# Designing a minibinder for a Streptomyces LacI family regulator

The target is a LacI family DNA-binding transcriptional regulator from Streptomyces.

Target sequence: MTAEGRRPTLRDIAQRCGISEAAASFALNGRPGVSEATRRRVLDVVQELDWTPHPAARALTGAGSSTVGFVVARDARDVGTELFFHRLMTGMQTVLSGRHYGLLFQVVACVEEEIATYRRWRHEGRVDGVVLVDLRQDDPRPAAVAALGLLVVVAGG

Starting binder: SRAEPYEVLLEIARALMEIYEDAGVPVFHVRLIDPGRGRAADIRTPEEIDAFLEMLREEERRR

Backbone model:
């Protein structure tokens, strides 16, 4: 809203609605304890401001990122030519879009970079969980991701 | 109701099982690892996904 380009905060939304920050948070997270009229008013203001929760505020309220992470440790040219990866991506995205979740996708050079990416995302609060595919014997990824405290789905034999 | 992350990931697991089967690529295990609950589950069929989801939803209701 301001000329300085600062994004509105939860406090700004609450003030515009004439309610507490807790009530605004409850409305945004779909929790009981606020009237439907209040929830509508908050959502209208959020849309007008194009506001999203600050990552730190999400951590404090327990709200997730609504994002699933997927990293592939392969040559990017190989990923771009494999029909199976295209099927995988579209299948996952169909589930995610139906739930208003996003997919955070990256291609990296090796497994070590993949694990480092999960660690960074965990620290930054960028994902609610990750999907691991192409599992092989003695794969270090499931244990590493679990140790980070991330929710994980693993597909492999 | 609003989908929890574990519900979304289990739905992805179901989609992965179908994609692997349709492609003829064997998938012996789909596994959910939930460190926050101290839980891991091996899932071999879509029906097992439904059972596991119901179990988790019942646990959430008791909290």
């Amino acid at each position: 809203m301001t000329a300085e380009g600062r994004r509105p905060t939860l406090r700004d939304i609450a003030q515009r609605c004439g309610i507490s920050e807790a009530a605004a948070s409850f409305a945004l997270n779909g929790r009981p304890g606020v009237s439907e009229a209040t929830r509508r008013r908050v959502l209208d203001v959020v849309q007008e401001l194009d506001w999203t929760p600050h990552p730190a505020a999400r951590a404090l309220t327990g709200a997730g990122s609504s994002t699933v992470g997927f990293v592939v440790a392969r040559d990017a040219r190989d990923v771009g030519t494999e029909l199976f990866f295209h099927r995988l991506m579209t299948g996952m995205q169909t589930v995610l879009s139906g739930r208003h979740y996003g997919l955070l996708f990256q291609v990296v050079a090796c497994v070590e970079e993949e694990i480092a990416t999960y660690r960074r995302w965990r620290h930054e609060g960028r994902v609610d969980g990750v999907v691991l595919v192409d599992l092989r014997q003695d794969d270090p990824r499931p244990a590493a991701v679990a140790a980070l405290g991330l929710l994980v789905v693993v597909a492999g034999g | 109701s609003r989908a929890e992350p574990y519900e979304v990931l289990l739905e992805i697991a179901r989609a992965l099982m179908e994609i692997y089967e349709d492609a003829g690529v064997p998938v012996f295990h789909v596994r959910l690892i939930d460190p926050g609950r101290g839980r891991a589950a091996d899932i071999r069929t879509p029906e097992e996904i439904d059972a596991f989801l119901e179990m988790l939803r019942e646990e959430e209701r008791r909290r």

All structures and binding effects here are computed predictions, not measurements.

## E4Y

The binder's Glu4, in the opening loop, only grazes target Tyr101. With tyrosine there, computed binding goes down. The ring lies against target Arg99 and Tyr101 and hydrogen-bonds to the Arg99 backbone, but binder Ala3, Leu9 and Ile12 lose contacts, which may outweigh the gain.

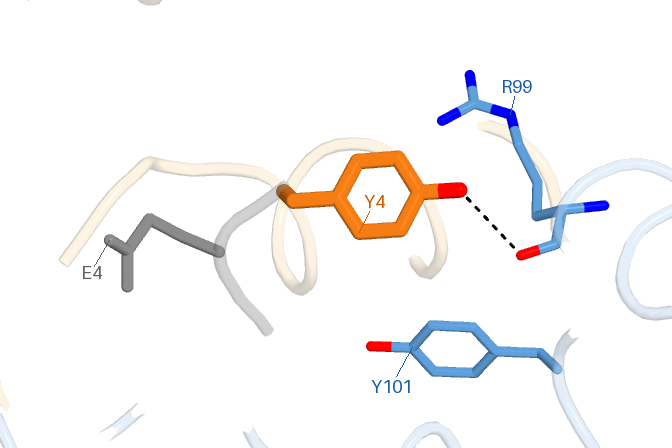
E4Y beside target Arg99 and Tyr101, with the old side chain gray, the new one orange and target residues blue. The close-ups each come from a single predicted structure, whose polar contacts are dashed; a bond that most other predictions lack is treated as absent in the text.

## E11D, L16Q, V30R and R31W

In the binder's first helix, Glu11 forms a salt bridge with target Arg99, and Leu16 skims a hydrophobic patch. In its first strand, Val30 brushes the target, and Arg31 pairs backbones with target Val154.

Computed binding falls sharply. The bridge and pairing survive, and Trp31 adds packing on target Leu135 and Pro142. Placing polar Gln16 and Arg30 against target Ala155 may be costly, though neither is tested alone.

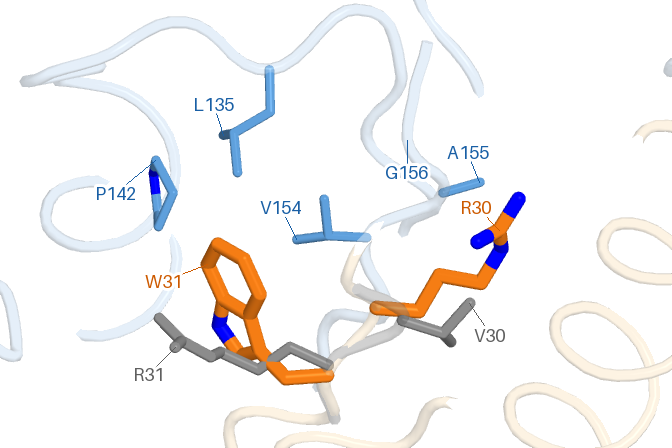
R31W and V30R near target Leu135, Pro142 and Val154 to Gly156, with the old binder overlaid on the new pose.

## L32Q

The binder's strand residue Leu32 rests on target Leu151. Glutamine is expected to hurt badly. It lies against target Val153 instead, where an amide probably gives up water without finding good hydrogen-bond partners.

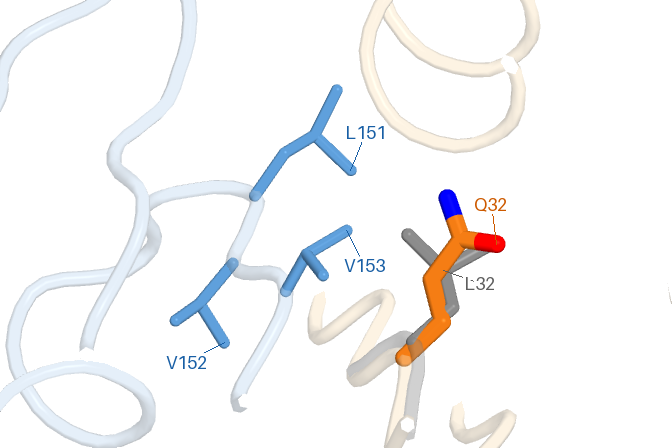
L32Q beside target Leu151, Val152 and Val153.

## V25I

Val25, in a binder loop, lightly touches target Phe84. Isoleucine leaves computed binding about the same. It reaches Phe84 more fully, but binder Tyr20 loses target Leu88, so the changes may cancel.

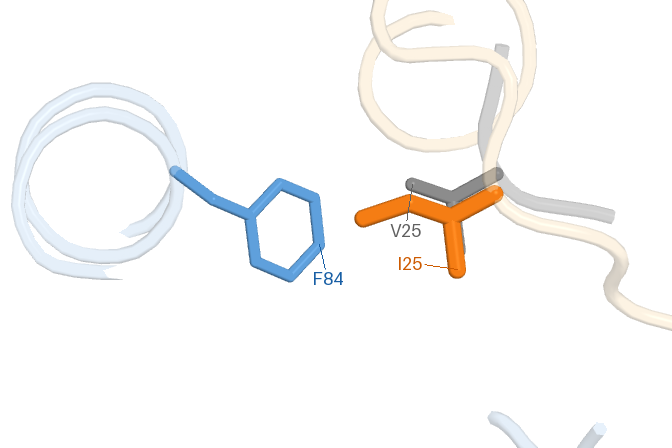
V25I beside target Phe84.

## E4V, F28M, I33V and D34N

Binder Glu4 grazes target Tyr101. Along the binder's strand, Phe28 touches target Gly157, Ile33 pairs backbones with target Val152, and Asp34 lies on target Leu151.

Together these replacements lower computed binding. Val4 remains peripheral, Met28 shifts to target Ala155 and Gly156, and Val33 keeps the pairing. Asn34 has no steady contact, one of several possible causes.

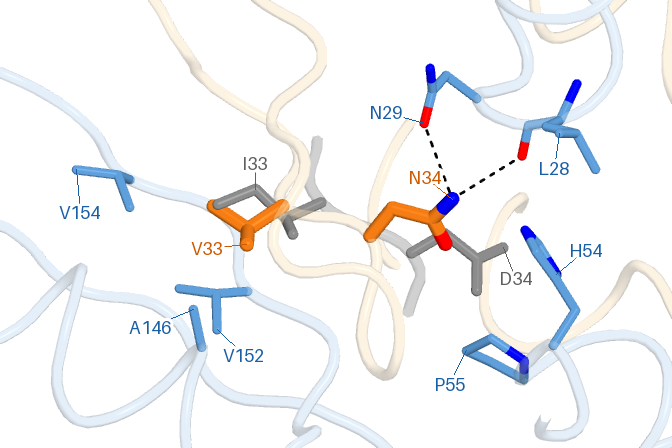
I33V and D34N with target Leu28, Asn29, His54, Pro55, Ala146, Val152 and Val154, with the old binder overlaid on the new pose.

## P5I and P35D

Binder Pro5 starts the helix against target Asp128, while Pro35, just past the strand, sits on target Ala146, Gly149 and Leu150. The pair is expected to hurt considerably.

Ile5 adds contacts with target Tyr101 and Leu151, whereas Asp35 keeps only Ala146. Proline suits the start of a helix, and aspartate suits nonpolar surroundings poorly, so either replacement could be responsible.

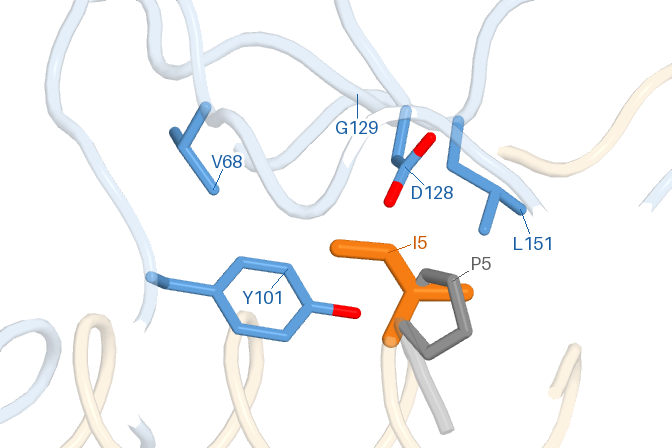
P5I among target Val68, Tyr101, Asp128, Gly129 and Leu151.

## R2K, E11P, F28H and P35L

Binder Arg2 has no steady partner. Glu11 bridges to target Arg99, Phe28 touches target Gly157, and Pro35 rests around target Leu150.

Computed binding goes down. Lys2 and His28 hardly reach the target, Leu35 moves to target Leu151, and Pro11 touches Arg99 without a salt bridge. A proline inside the helix may distort it, consistent with neighboring Ile12 losing target Val131.

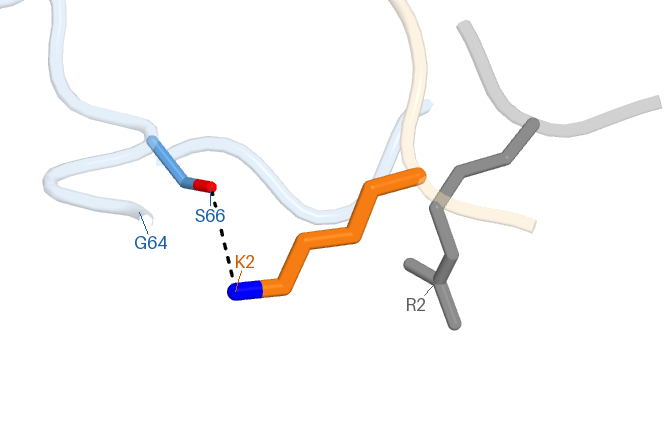
R2K near target Gly64 and Ser66, with the old binder overlaid on the new pose.

## E21R and L32F

The binder's helix residue Glu21 makes no steady target contact, and Leu32 lies on target Leu151. Computed binding goes up, and this variant becomes the reference.

Arg21 also stays off the target. Phe32 keeps the Leu151 contact, while binder Ala13 and Ile33 gain packing on target Val153 and Val152. The ring may settle the hydrophobic interface, but its effect cannot be separated from that of Arg21.

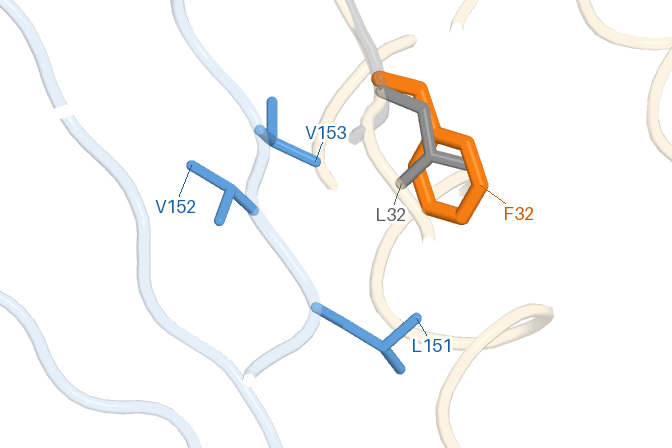
L32F beside target Leu151, Val152 and Val153, with the old binder overlaid on the new pose.

## E4D, I12K, A13V and R37H

Binder Ile12 nestles among target Val68, Met92, Val95, Leu96 and Val131, and Ala13 meets target Val153. Glu4 is marginal, and Arg37, in the second strand, has no steady contact.

Computed binding drops steeply, and the variant cannot be placed reliably on the target. The likeliest cause is lysine bringing a charge into a hydrophobic pocket, although Val13 might also crowd the interface.

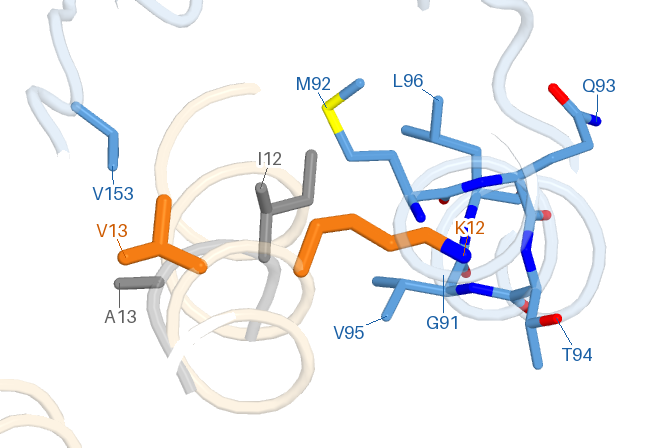
I12K and A13V near target Gly91 to Leu96 and Val153, with the variant overlaid on the reference's pose.

## R2G, H29Y, P35D and G38S

In the reference, binder Arg2 hydrogen-bonds to target Ser66, His29 pairs backbones with target Gly156, Pro35 rests around target Leu150, and Gly38 has no steady partner. This set is expected to hurt.

Tyr29 preserves the pairing and Ser38 stays off the target, but Gly2 loses the hydrogen bond and Asp35 retains only target Ala146. Both variants containing Asp35 fare worse, which makes it a suspect.

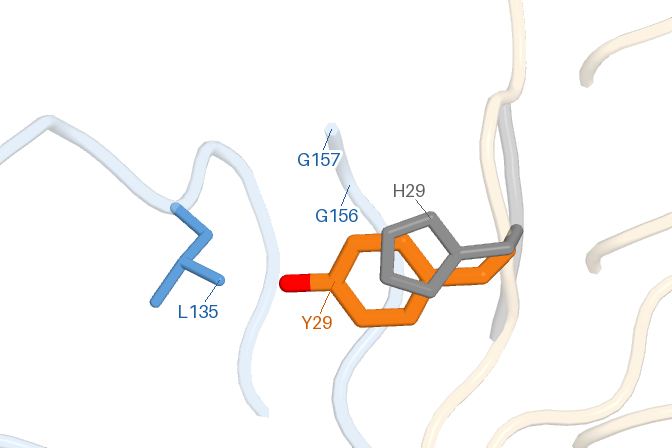
H29Y beside target Leu135, Gly156 and Gly157.

## Y6R

Tyr6, early in the binder's helix, just brushes target Leu151. Arginine is expected to help, and it is carried into the new reference.

Arg6 packs against Leu151, plausibly using its hydrocarbon stem while the charged tip stays in water. Binder Phe28 also gains target Ala155 and Gly156, though Leu16 and Phe32 lose contacts, so the benefit may not be purely local.

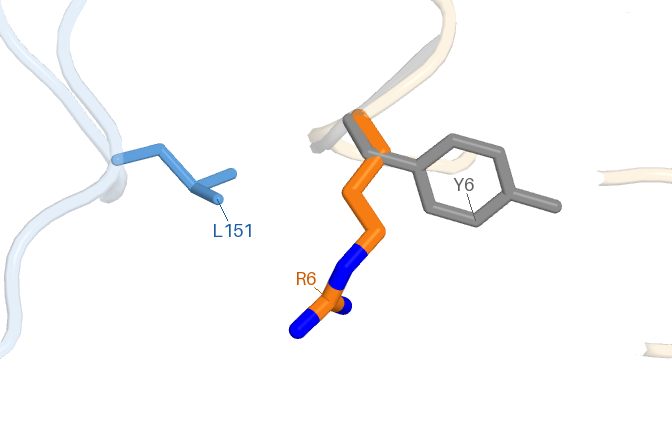
Y6R beside target Leu151.

## H29F

Binder His29 makes a backbone hydrogen bond with target Gly156. Computed binding holds steady with phenylalanine. The bond persists and the ring adds packing on target Leu135, suggesting that the backbone matters more here than the side chain.

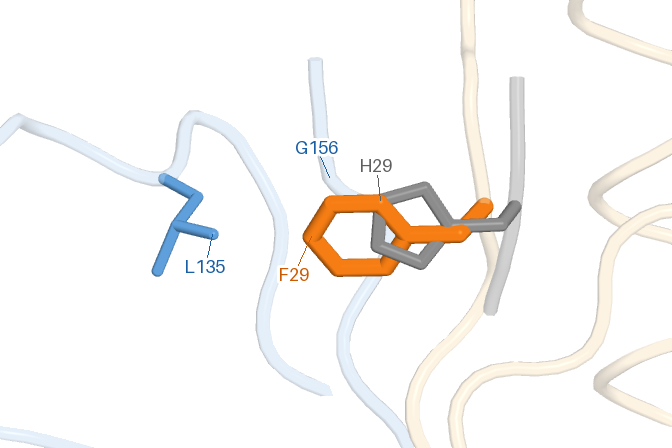
H29F beside target Leu135 and Gly156.

## P5S, R6L, V8L and V25L

Binder Pro5 meets target Asp128, Arg6 meets target Leu151, and Val8 lies against target Arg99 and Tyr101. Val25 has no steady contact in this reference. Computed binding goes down by a wide margin.

Yet Ser5 hydrogen-bonds to target Tyr101 and Asp128, Leu6 keeps Leu151, Leu8 extends to target Val95 and Leu96, and Leu25 reaches target Phe84. Binder Ala3 loses its hold on Arg99 and Tyr101, so the altered helix start may seat less well.

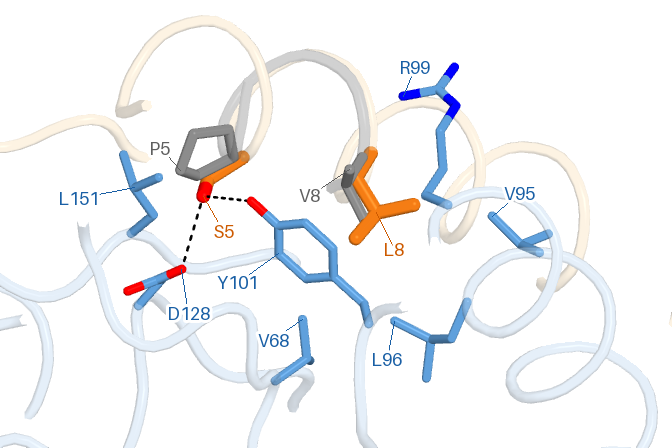
V8L and P5S among target Val68, Val95, Leu96, Arg99, Tyr101, Asp128 and Leu151.

## R2I, A15R, P35G and G38S

Binder Arg2 now forms a salt bridge with target Asp128, and Ala15 skims target Gly91 and Val95. Pro35 still rests around target Leu150, while Gly38 has no steady partner. Computed binding rises, and all four replacements enter the reference.

Arg15 lies across Gly91 and Val95, whereas Ile2, Gly35 and Ser38 make no steady contacts. Binder Tyr20 gains target Gly156 and Gly157, and Phe32 gains target Val153. The longer side chain at 15 or a more flexible loop at 35 could explain the gain, but neither is isolated.

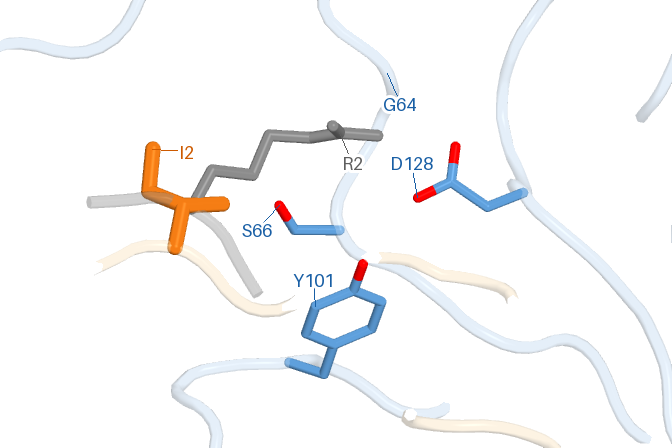
R2I near target Gly64, Ser66, Tyr101 and Asp128.

## L9V, V25Y, R31Y and F32W

Binder Leu9 spans target Val68, Leu151 and Val153. Val25 touches target Gly157, Arg31 pairs with target Val154, and Phe32 rests on Val153. The combination is expected to hurt.

Tyr25 and Tyr31 add target Phe84 and Leu135, respectively. However, the shorter Val9 no longer reaches Val68, Trp32 shifts to Leu151, and binder Ala13 loses Val153. Poorer central packing may outweigh the additions at the edge.

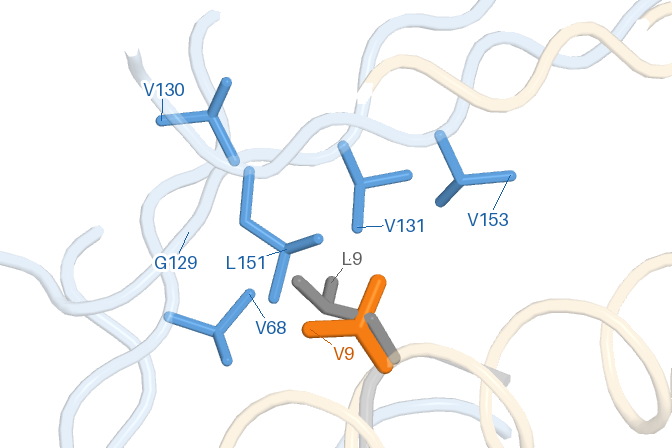
L9V among target Val68, Gly129 to Val131, Leu151 and Val153.

## R15E and R31E

Binder Arg15 covers target Gly91 and Val95, and Arg31 both packs and pairs with target Val154. Reversing the two charges makes little difference to computed binding. The glutamates keep these contacts, which suggests that the side-chain stems and backbone do the work.

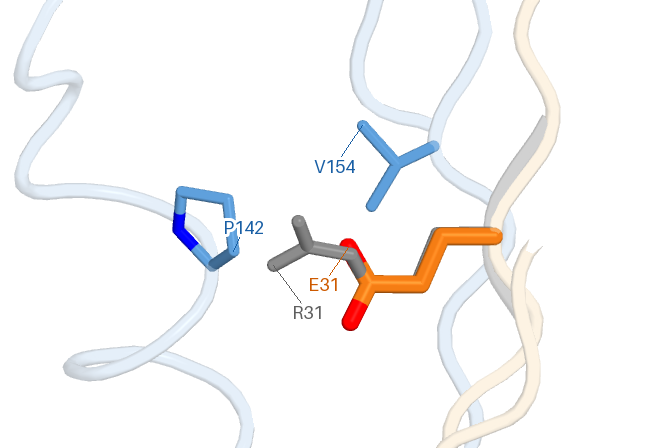
R31E beside target Pro142 and Val154.

## E11Q

Binder Glu11 holds its salt bridge with target Arg99. With glutamine, computed binding is essentially unchanged. Gln11 still lies against Arg99, so the charge pairing appears dispensable, as exposed salt bridges often are.

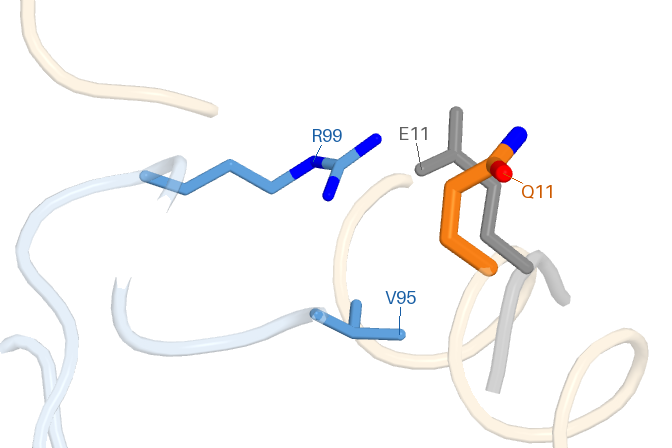
E11Q beside target Val95 and Arg99.

## F32L

Binder Phe32 sits on target Val153. Restoring leucine is expected neither to help nor to hurt appreciably. Leu32 only brushes target Leu151 to Val153, while contacts elsewhere rearrange. Given the earlier result with glutamine, hydrophobic character seems more important here than an aromatic ring.

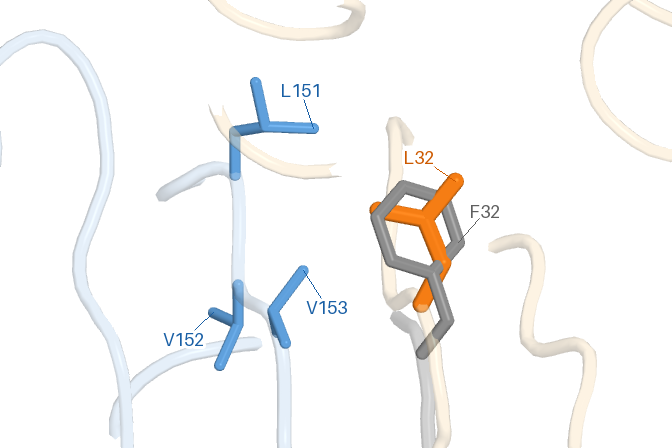
F32L beside target Leu151, Val152 and Val153.

## I2R, V8I, E11Q and I19V

Binder Ile2 has no steady partner, Val8 meets target Arg99 and Tyr101, Glu11 bridges to Arg99, and Ile19 touches target Phe84, Arg87 and Leu88. Computed binding falls a long way.

Arg2 finds no partner, and Gln11, tolerated alone, barely reaches the target. Val19 loses Phe84. Ile8 keeps its contacts, but binder Ala3 comes away from Arg99 and Tyr101, as it did in the variant with Leu8. Extra bulk at 8 and lost reach at 19 are both plausible causes.

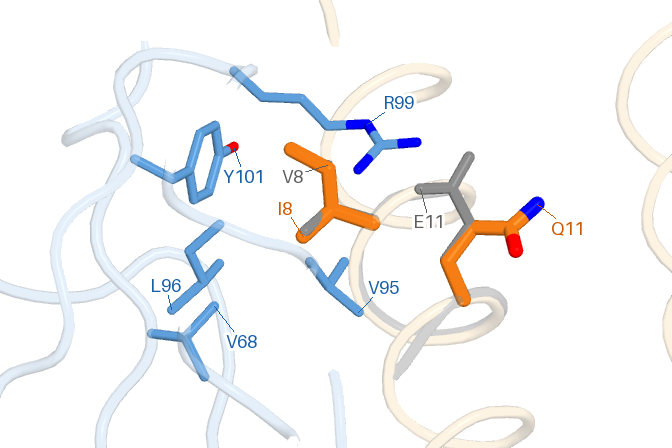
V8I and E11Q near target Val68, Val95, Leu96, Arg99 and Tyr101.

## The final design

The best design carries R2I, Y6R, A15R, E21R, L32F, P35G and G38S. Its computed binding is far above that of the starting binder, and its interface is predicted with confidence.

Final binder: SIAEPREVLLEIARRLMEIYRDAGVPVFHVRFIDGGRSRAADIRTPEEIDAFLEMLREEERRR

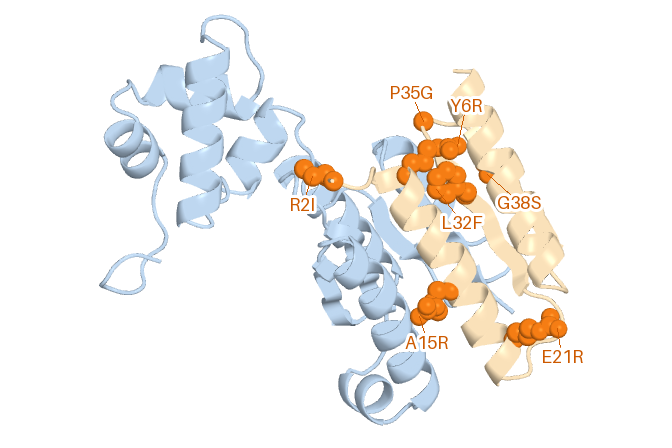
The final complex, with the target pale blue, the binder pale orange and side chains that differ from the start as orange spheres.

## What this target wants from a binder

The predictions favor a helix with a hydrophobic face, next to a strand that pairs with the target's own. On the helix, binder Leu9, Ile12, Ala13 and Leu16 cover the surface around target Val68, Met92, Val95, Leu96, Val153 and Ala155. Binder Ile19, Tyr20 and Ala23 gather around target Phe84. Variants that put polar residues at 12 or 16, or shorten 9 or 19, fare worse, although each includes other replacements.

On the strand, binder positions 29, 31 and 33 make backbone hydrogen bonds with target Gly156, Val154 and Val152. Side chains at 29 and 31 have some freedom, but position 32 favors leucine or phenylalanine, and glutamine there is expected to hurt badly.

At the rim, the predictions favor arginine over tyrosine at binder position 6 and accept either arginine or glutamate at 15. The charge at 11 appears optional. Keeping Pro5 and the compact Val8 looks prudent, as does avoiding tyrosine at 4, proline at 11 and aspartate at 35. Extra contacts at the edge are not expected to help if they loosen the hydrophobic center.